# Side-chain changes in an antibody Fv modeled against YgiN

The target is the quinol monooxygenase YgiN from Rhodobacterales: MLIVTGIVEVNPDNLGPARAAAIKMMEETRKEAGCQVYEFSQLVEAPHRFRVYEEWDDAAALQAHGQTAHMAAFREALEDIGVISRAIEAIESGARKPL

The starting binder is an antibody Fv: VH: EVQLLESGGGLVQPGGSLRLSCAASGFTNNYYIMSWVRQAPGKGLEWVSAIVVRDGETYYADSVKGRFTISRDNSKNTLYLQMNSLRAEDTAVYYCAKQNFLSRTLDFWGQGTLVTVSS VL: DIVMTQSPDSLAVSLGERATINCKSSQSLFYGWDFGNDAAWYQQKPGQPPKLLIYWVKKRASGVPDRFSGSGSGTDFTLTISSLQAEDVAVYYCQQDYNNKLTFGQGTKVEIK

Structure prediction before any mutation:
Amino acid sequence: MLIVTGIVEVNPDNLGPARAAAIKMMEETRKEAGCQVYEFSQLVEAPHRFRVYEEWDDAAALQAHGQTAHMAAFREALEDIGVISRAIEAIESGARKPL
Amino acid sequence: EVQLLESGGGLVQPGGSLRLSCAASGFTNNYYIMSWVRQAPGKGLEWVSAIVVRDGETYYADSVKGRFTISRDNSKNTLYLQMNSLRAEDTAVYYCAKQNFLSRTLDFWGQGTLVTVSS
Amino acid sequence: DIVMTQSPDSLAVSLGERATINCKSSQSLFYGWDFGNDAAWYQQKPGQPPKLLIYWVKKRASGVPDRFSGSGSGTDFTLTISSLQAEDVAVYYCQQDYNNKLTFGQGTKVEIK
Repeated sequence: MLIVTGIVEVNPDNLGPARAAAIKMMEETRKEAGCQVYEFSQLVEAPHRFRVYEEWDDAAALQAHGQTAHMAAFREALEDIGVISRAIEAIESGARKPL
Repeated sequence: EVQLLESGGGLVQPGGSLRLSCAASGFTNNYYIMSWVRQAPGKGLEWVSAIVVRDGETYYADSVKGRFTISRDNSKNTLYLQMNSLRAEDTAVYYCAKQNFLSRTLDFWGQGTLVTVSS
Repeated sequence: DIVMTQSPDSLAVSLGERATINCKSSQSLFYGWDFGNDAAWYQQKPGQPPKLLIYWVKKRASGVPDRFSGSGSGTDFTLTISSLQAEDVAVYYCQQDYNNKLTFGQGTKVEIK
């Protein structure tokens, strides 16, 4: 299983469009085969910084995700919104341990 | 309108130094990367170096690392490439280009300046 | 580092016919974000600087005619000119970004047959 997580910082003047784009991206991505979790969260102290958290069955599911029409639409929206910074990583997960 | 104008090219001997400049104008924000790309006569494109405008982080191709230094003067909106220990294989047209921070592609290019390294 | 290999090195195509250029990267980039396998294509006409044609594999840059299209995934990418025009005589380069370093293919020269 793959975990994808990190911070994307958007132009703070465009938070409305950014939230709308993120909502649509979450709605469409959750319909994909092999998507277990797909979430955007705004940081409390800096609402223009979005935490993404994703869980994918395998690399094939993640690769197919990158080729979807909603990914293309999201990238176009991000061009208009403006991305200031990004720091995102993929993690190959080990066994889960309940706490 | 984005405009990029390179200068500082010329003839230099092996082992010599040269500083290229790129005057940049027409940018509306600082969310981009400036890059140098070179093209030897009759050859393909080779990326040389980049600087992230907002934070000043720099990157170099292995072929120039330790010999070339990219820098930028924010007050003049000018990009520089200091080239030291020049070699015959550094002979090329040097392009200044704006790199899109999101897509990482080079969407604006200057006309280039020729550097010839020859004895 | 990534090596990008184009094929063919040169291509002669009759006006109005299809031209196809392939680009292969030495490894598939592992992405967990919206910046997946990002192939880009550039056109360089004689005596001019390069011009961006296609980015994000298949998105046309502003002002690029519909006859240009991109496709591919993983390590294999393709630029197609559906109906070659005289003004399309140029050298075409593919490009990827990895670890903040850009890599170009060696170029493909397209000529009229």

Binder residues are marked HC or LC for the heavy or light chain and numbered sequentially along each; unmarked residues belong to the target. All structures and binding effects here come from computation rather than measurement.

The site spans helices and strands. Initially, LC Trp33 lies among the nonpolar Val8, Phe40, Val52, Phe74 and Ile88. Along a helix, LC Asp38 and LC Lys59 form salt bridges with Arg75 and Glu76, and HC Leu102 meets Leu78 and Glu79. HC Tyr31, HC Arg54 and HC Phe101 gather around Ile84. This design is the first lead.

## 1. HC 101 and LC 35, 55, 56

When HC Phe101 to Asp, LC Phe35 to Pro, LC Tyr55 to Arg and LC Trp56 to Tyr are modeled together, the complex is greatly destabilized. No reliable pose emerges. The replaced rings lay against Ile84, Ser85, Arg86, Glu79 and Arg75, so much surface contact is plausibly lost at once.

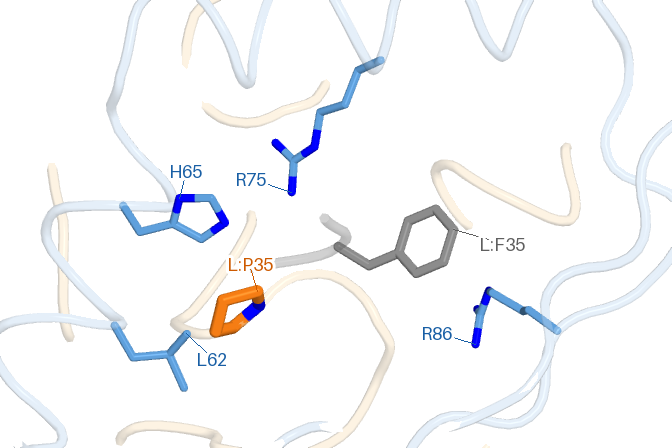
LC Phe35 to Pro is overlaid on the earlier pose near Arg75 and Arg86, with the old side chain gray, the new one orange and target residues blue. Throughout, dashed lines are the polar contacts of just the one model drawn; the text counts only contacts that most of the models share.

## 2. LC 33, 35, 55

In simulations, the design with LC Trp33 to Met, LC Phe35 to Leu and LC Tyr55 to Trp binds far less favorably than the current lead. It cannot be placed with confidence. Shrinking both CDR-L1 side chains may underfill the nonpolar patch, while the hydroxyl that bonded to Glu79 also disappears.

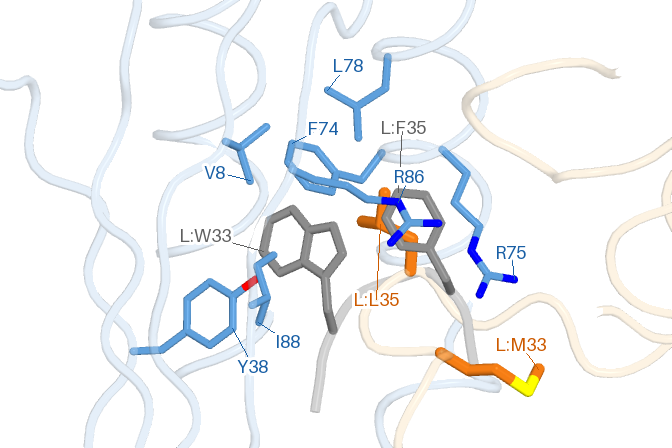
LC Trp33 to Met and LC Phe35 to Leu are overlaid on the earlier pose near Val8, Phe74 and Arg86.

## 3. LC 31

The binder with LC Tyr31 to Phe is predicted to match the current lead and is not kept. Either ring only grazes Leu62, suggesting that the hydroxyl contributes little.

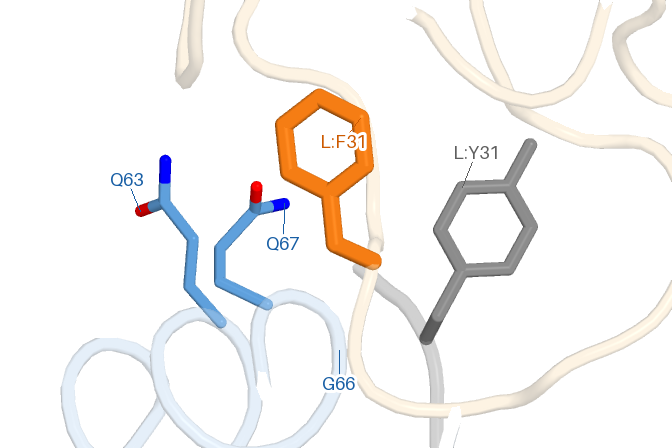
LC Tyr31 to Phe appears near Gln63, Gly66 and Gln67, with the old binder overlaid on the new pose.

## 4. HC 101

With HC Phe101 to Leu, predicted affinity improves, and this design becomes the current lead. The CDR-H3 leucine still rests against Ile84 and Ser85, so a ring seems unnecessary. HC Arg104 gains contact with Arg86, and LC Trp33 exchanges Val8, Val52 and Ile88 for Leu62 and His65. The benefit may come from this wider resettling.

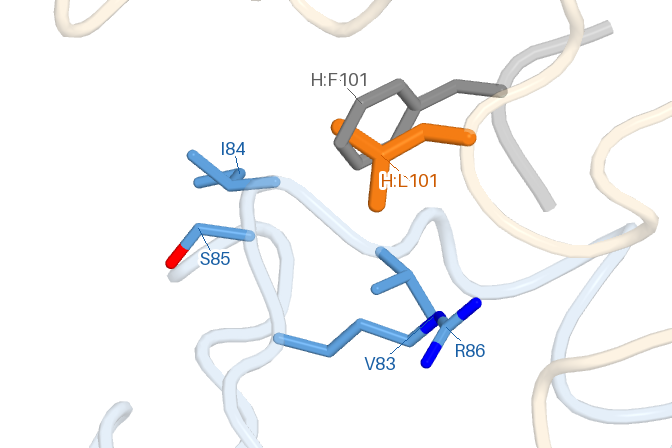
HC Phe101 to Leu is shown beside Val83, Ile84, Ser85 and Arg86.

## 5. HC 31, 54 and LC 55

The design with HC Tyr31 to Arg, HC Arg54 to Gly and LC Tyr55 to Asp is expected to associate far less readily than the current lead. HC Arg31 still reaches Ile84, but glycine forfeits the CDR-H2 salt bridge that the lead makes with Glu9. LC Asp55 loses the hydrogen bond to Glu79, whose negative charge probably repels it.

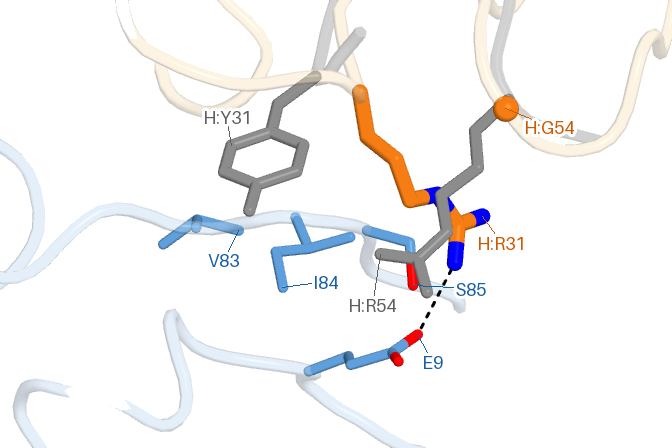
HC Tyr31 to Arg and HC Arg54 to Gly are shown near Glu9 and Ile84.

## 6. HC 101 and LC 30, 31, 33

Combining HC Leu101 to Ile, LC Phe30 to Leu, LC Tyr31 to Ser and LC Trp33 to Ile likely gives a better binder, which becomes the current lead. HC Ile101 meets Val83 and gains a backbone hydrogen bond to Arg86. The smaller CDR-L1 residues largely withdraw from the target, while LC Asn37 bonds to Arg86 and LC Asp38 regains Arg75. Less bulk may let the loop seat better, though no single change can be credited.

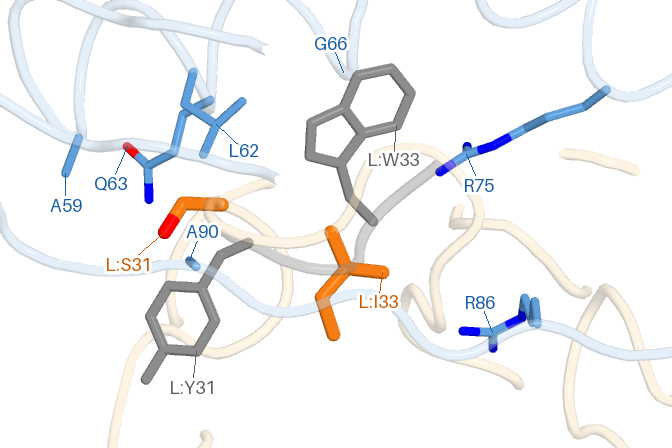
LC Trp33 to Ile and LC Tyr31 to Ser are shown near Leu62, Arg75 and Ala90.

## 7. HC 31 and LC 34, 35, 99

Modeling HC Tyr31 to Asn, LC Asp34 to Lys, LC Phe35 to Ser and LC Asn99 to Asp destabilizes the complex. In the current lead, LC Phe35 occupies the nonpolar patch, touching Val8, Phe40, Phe74, Leu78 and Ile88. Serine cannot fill it, and LC Lys34 loses the aspartate's bonds to Tyr38 and His65. The pose shifts, and hydrogen bonds to Arg86 break. Vacating the patch is a plausible cause.

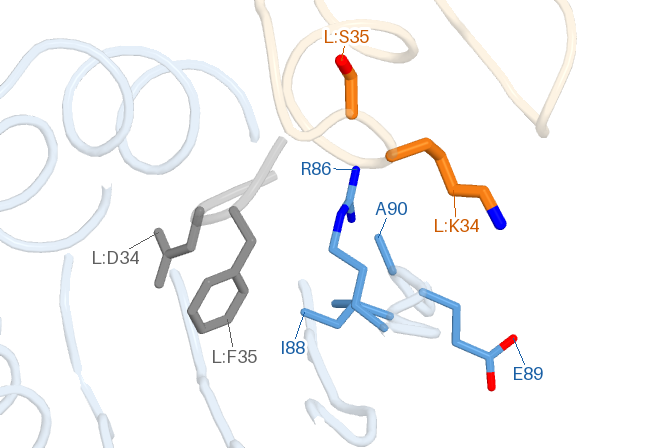
LC Phe35 to Ser and LC Asp34 to Lys appear near Arg86 and Ile88, with the old binder overlaid on the new pose.

## 8. LC 31, 35, 36, 56

Simulated binding is far less favorable with LC Ser31 to Leu, LC Phe35 to Lys, LC Gly36 to Glu and LC Trp56 to Arg. No dependable pose is found. Lysine would bring charge into the nonpolar patch, and arginine would replace a ring lying against the positive Arg75; either could be costly.

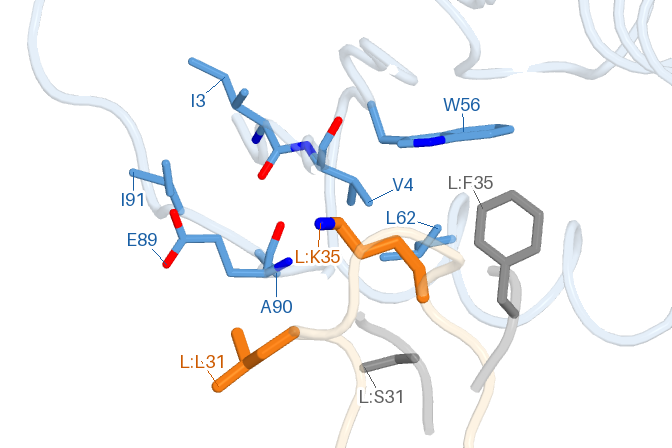
LC Phe35 to Lys and LC Ser31 to Leu are overlaid on the earlier pose near Val4, Leu62 and Ala90.

## 9. HC 31 and LC 36, 55

The binder with HC Tyr31 to Asp, LC Gly36 to Phe and LC Tyr55 to Phe is predicted to underperform the current lead by a wide margin. LC Phe36 reaches Arg75, Leu78 and Arg86, but the pose shifts and the Glu9 salt bridge breaks. LC Phe55, lacking a hydroxyl, leaves Glu79, and HC Asp31 loses Asn11. The added ring may displace more than it supplies.

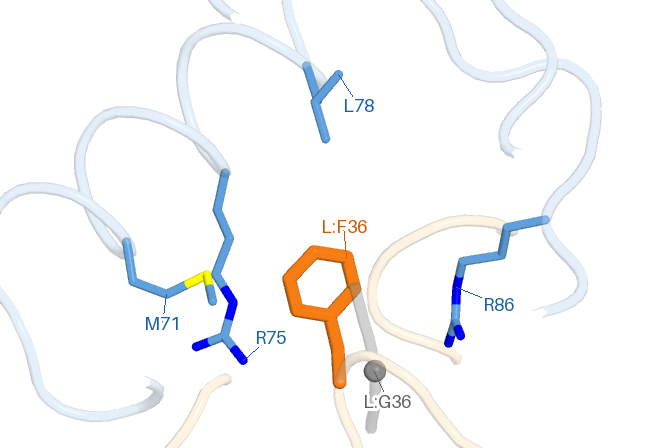
LC Gly36 to Phe is shown among Met71, Arg75, Leu78 and Arg86.

## 10. HC 105

With HC Thr105 to Val, computed affinity holds steady, and the current lead stays. Neither of these similarly shaped CDR-H3 residues makes lasting contact with the target.

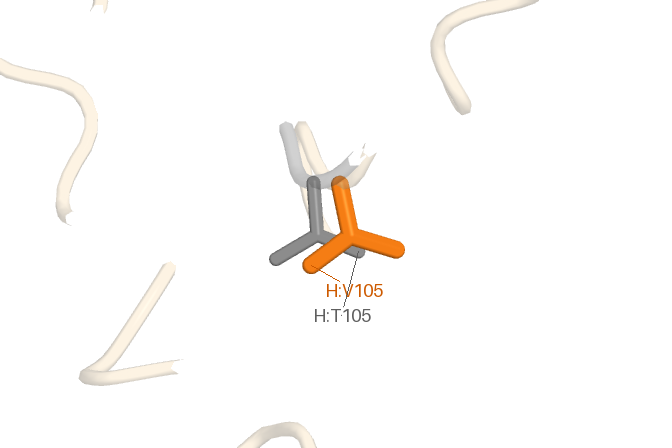
HC Thr105 to Val is shown with no target residue close enough to draw.

## 11. HC 103 and LC 34, 35

The design with HC Ser103 to Thr, LC Asp34 to Phe and LC Phe35 to Ser is expected to associate more readily and becomes the current lead. The pose shifts, with LC Phe34 taking over the patch against Val8, Leu78, Val83, Arg86 and Ile88. LC Ile33 reaches Phe40, LC Ser31 bonds to Gln63, and LC Gly32 and LC Ser35 form backbone hydrogen bonds with Arg75. HC Thr103 only brushes Glu79. Unlike in design 7, the serine at LC 35 probably suits because a neighbor supplies the ring.

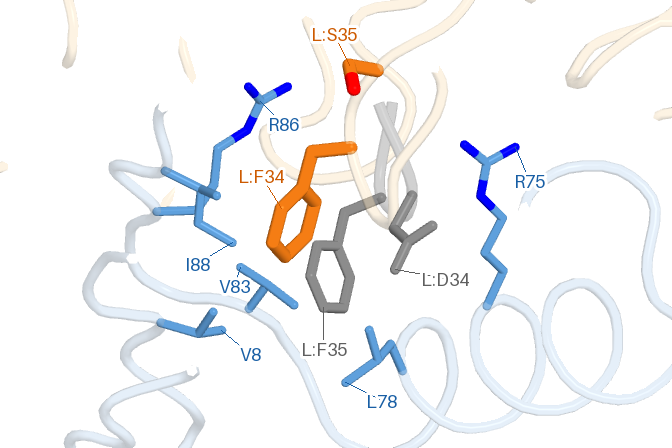
LC Asp34 to Phe and LC Phe35 to Ser appear near Val8, Arg75 and Ile88, with the old binder overlaid on the new pose.

## 12. LC 30, 34, 56

Together, LC Leu30 to Met, LC Phe34 to Ile and LC Trp56 to Ser likely give a much poorer binder. Although LC Met30 finds Leu62 and Gln63, LC Ile34 misses Leu78 and Val83, and LC Ser56 cannot cover Arg75 and Glu79. The pose shifts and the Glu9 salt bridge is lost, consistent with the two rings steadying the interface.

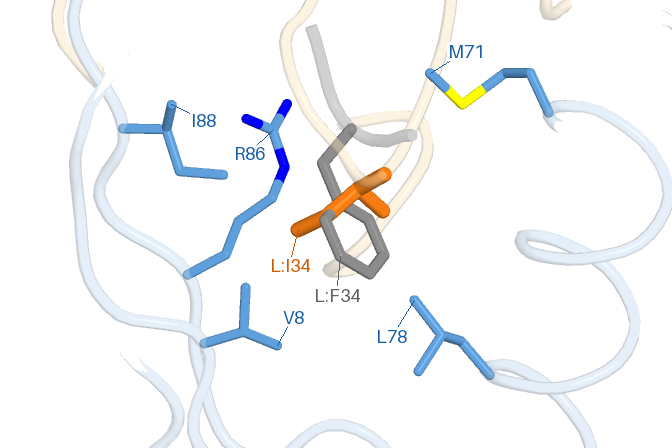
LC Phe34 to Ile appears near Val8, Leu78 and Ile88, with the old binder overlaid on the new pose.

## 13. HC 31 and LC 31, 32

When HC Tyr31 to Met, LC Ser31 to Val and LC Gly32 to Asp are modeled, the complex is destabilized. Methionine preserves the contacts with Asn11 and Ile84, so the cost may lie in CDR-L1. There, valine cannot hydrogen-bond to Gln63, aspartate meets the nonpolar Ile88, and the bonds from LC 32 and LC 35 to Arg75 vanish.

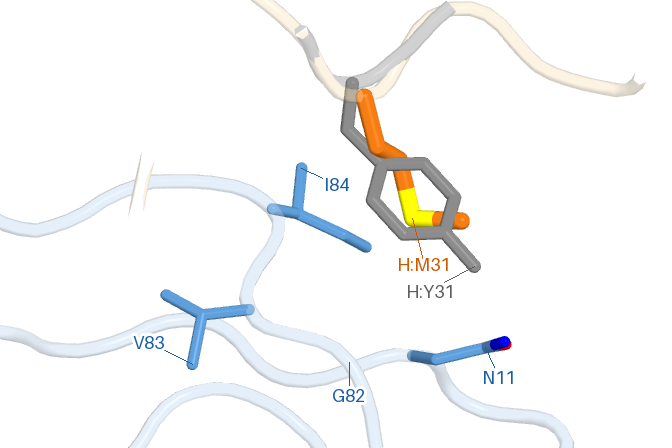
HC Tyr31 to Met is shown beside Asn11, Val83 and Ile84.

## 14. HC 102

In simulations, the design with HC Leu102 to Ile binds far less favorably than the current lead. Leucine spans Leu78, Glu79 and Val83, whereas isoleucine retains only Val83. The two are isomers, so shape is the likely explanation: isoleucine branches nearer the backbone and apparently fails to reach the helix.

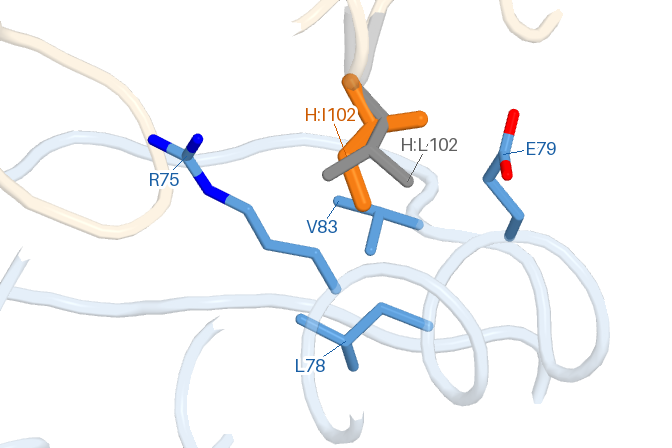
HC Leu102 to Ile is shown near Leu78, Glu79 and Val83.

## 15. HC 101, 102, 104 and LC 32

The binder with HC Ile101 to Leu, HC Leu102 to Gln, HC Arg104 to Leu and LC Gly32 to Tyr is predicted to fall far below the current lead. HC Leu101 keeps the same contacts, HC Gln102 bonds to the helix backbone, and LC Tyr32 bonds to Glu54. These gains apparently fail to offset the loosened contact of HC 104 with Arg86 and the losses of HC 102 at Val83, LC Ser31 at Gln63 and LC Ile33 at Phe40.

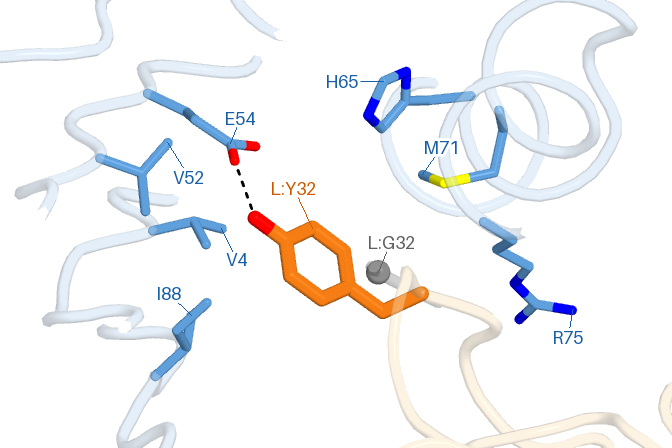
LC Gly32 to Tyr is shown among Val4, Glu54, Arg75 and Ile88.

## 16. HC 31, 102 and LC 32, 55

With HC Tyr31 to Phe, HC Leu102 to Phe, LC Gly32 to Val and LC Tyr55 to Glu, predicted affinity declines sharply. HC Phe31 keeps its partners. HC Phe102 touches more of the target but may crowd HC Ile101, which loses Val83 and its Arg86 bond. LC Val32 gives up the bond to Arg75, and LC Glu55 puts a negative charge beside Glu79.

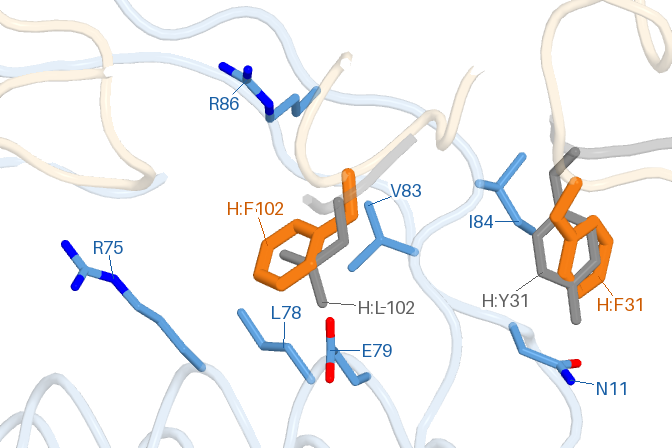
HC Leu102 to Phe and HC Tyr31 to Phe are shown near Asn11, Leu78 and Ile84.

## 17. HC 31, 54 and LC 32, 34

The design with HC Tyr31 to Phe, HC Arg54 to Gln, LC Gly32 to Leu and LC Phe34 to Pro is expected to associate much less readily. The pose shifts: proline leaves the nonpolar patch, LC Leu32 loses Arg75, and neutral glutamine cannot form the Glu9 salt bridge. Several anchors go together, so their shares cannot be separated.

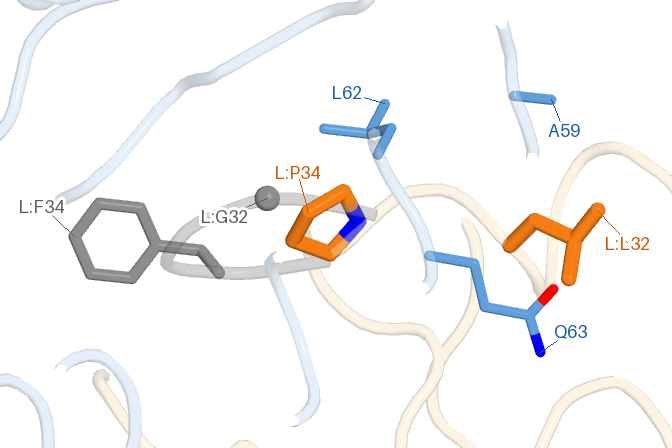
LC Phe34 to Pro and LC Gly32 to Leu appear near Ala59, Leu62 and Gln63, with the old binder overlaid on the new pose.

## 18. HC 101, 102 and LC 31, 34

Combining HC Ile101 to Tyr, HC Leu102 to Val, LC Ser31 to Lys and LC Phe34 to Leu likely gives a far poorer binder. HC Tyr101 adds contact with Ser85, but HC Val102 retains only Val83, echoing design 14. LC Leu34 misses Val8 and Ile88, and LC Lys31 loses the Gln63 bond. Incomplete nonpolar filling probably contributes.

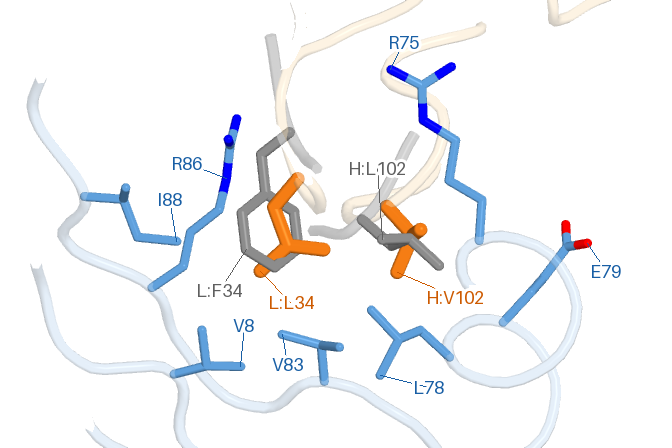
LC Phe34 to Leu and HC Leu102 to Val are shown near Val8, Leu78, Val83 and Ile88.

## What the predictions favor

Design 11 is the best overall, with a confidently modeled interface and far better predicted binding than the start. It carries HC Ile101 and HC Thr103 with LC Leu30, LC Ser31, LC Ile33, LC Phe34 and LC Ser35.

Its sequence is: VH: EVQLLESGGGLVQPGGSLRLSCAASGFTNNYYIMSWVRQAPGKGLEWVSAIVVRDGETYYADSVKGRFTISRDNSKNTLYLQMNSLRAEDTAVYYCAKQNILTRTLDFWGQGTLVTVSS VL: DIVMTQSPDSLAVSLGERATINCKSSQSLLSGIFSGNDAAWYQQKPGQPPKLLIYWVKKRASGVPDRFSGSGSGTDFTLTISSLQAEDVAVYYCQQDYNNKLTFGQGTKVEIK

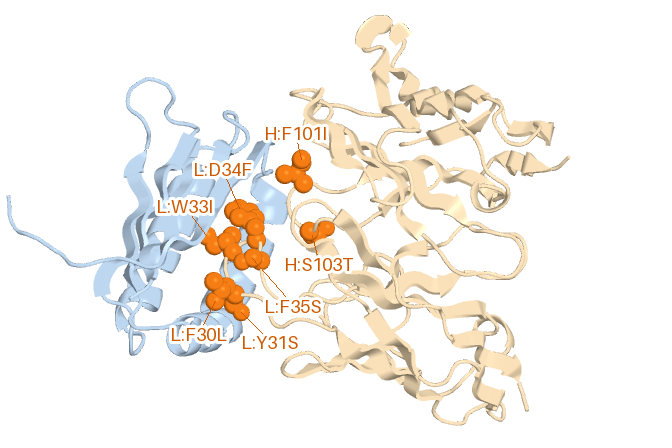
The final complex shows the target in pale blue and the binder in pale orange, with side chains that differ from the start as orange spheres.

The predictions favor an aromatic ring from CDR-L1 in the patch around Val8, Leu78 and Ile88, here LC Phe34, with LC Ile33 covering Phe40 and Phe74. Small neighbors, LC Ser31, LC Gly32 and LC Ser35, allow hydrogen bonds to Gln63 and Arg75. In CDR-H3, they favor an aliphatic residue at HC 101 and specifically leucine at HC 102.

Around this core, the favored pattern pairs HC Arg54 with Glu9, LC Asp38 with Arg75, and LC Lys59 with Glu76 and Glu79. HC Tyr31 covers Asn11 and Ile84, LC Trp56 lies over Arg75 and Glu79, and LC Tyr55 bonds to Glu79. Most of these preferences are inferred from contacts or combined changes.

The models argue against leaving the nonpolar patch without a ring, placing acidic residues beside Glu79, enlarging LC Gly32, and replacing HC Leu102, even with its isomer.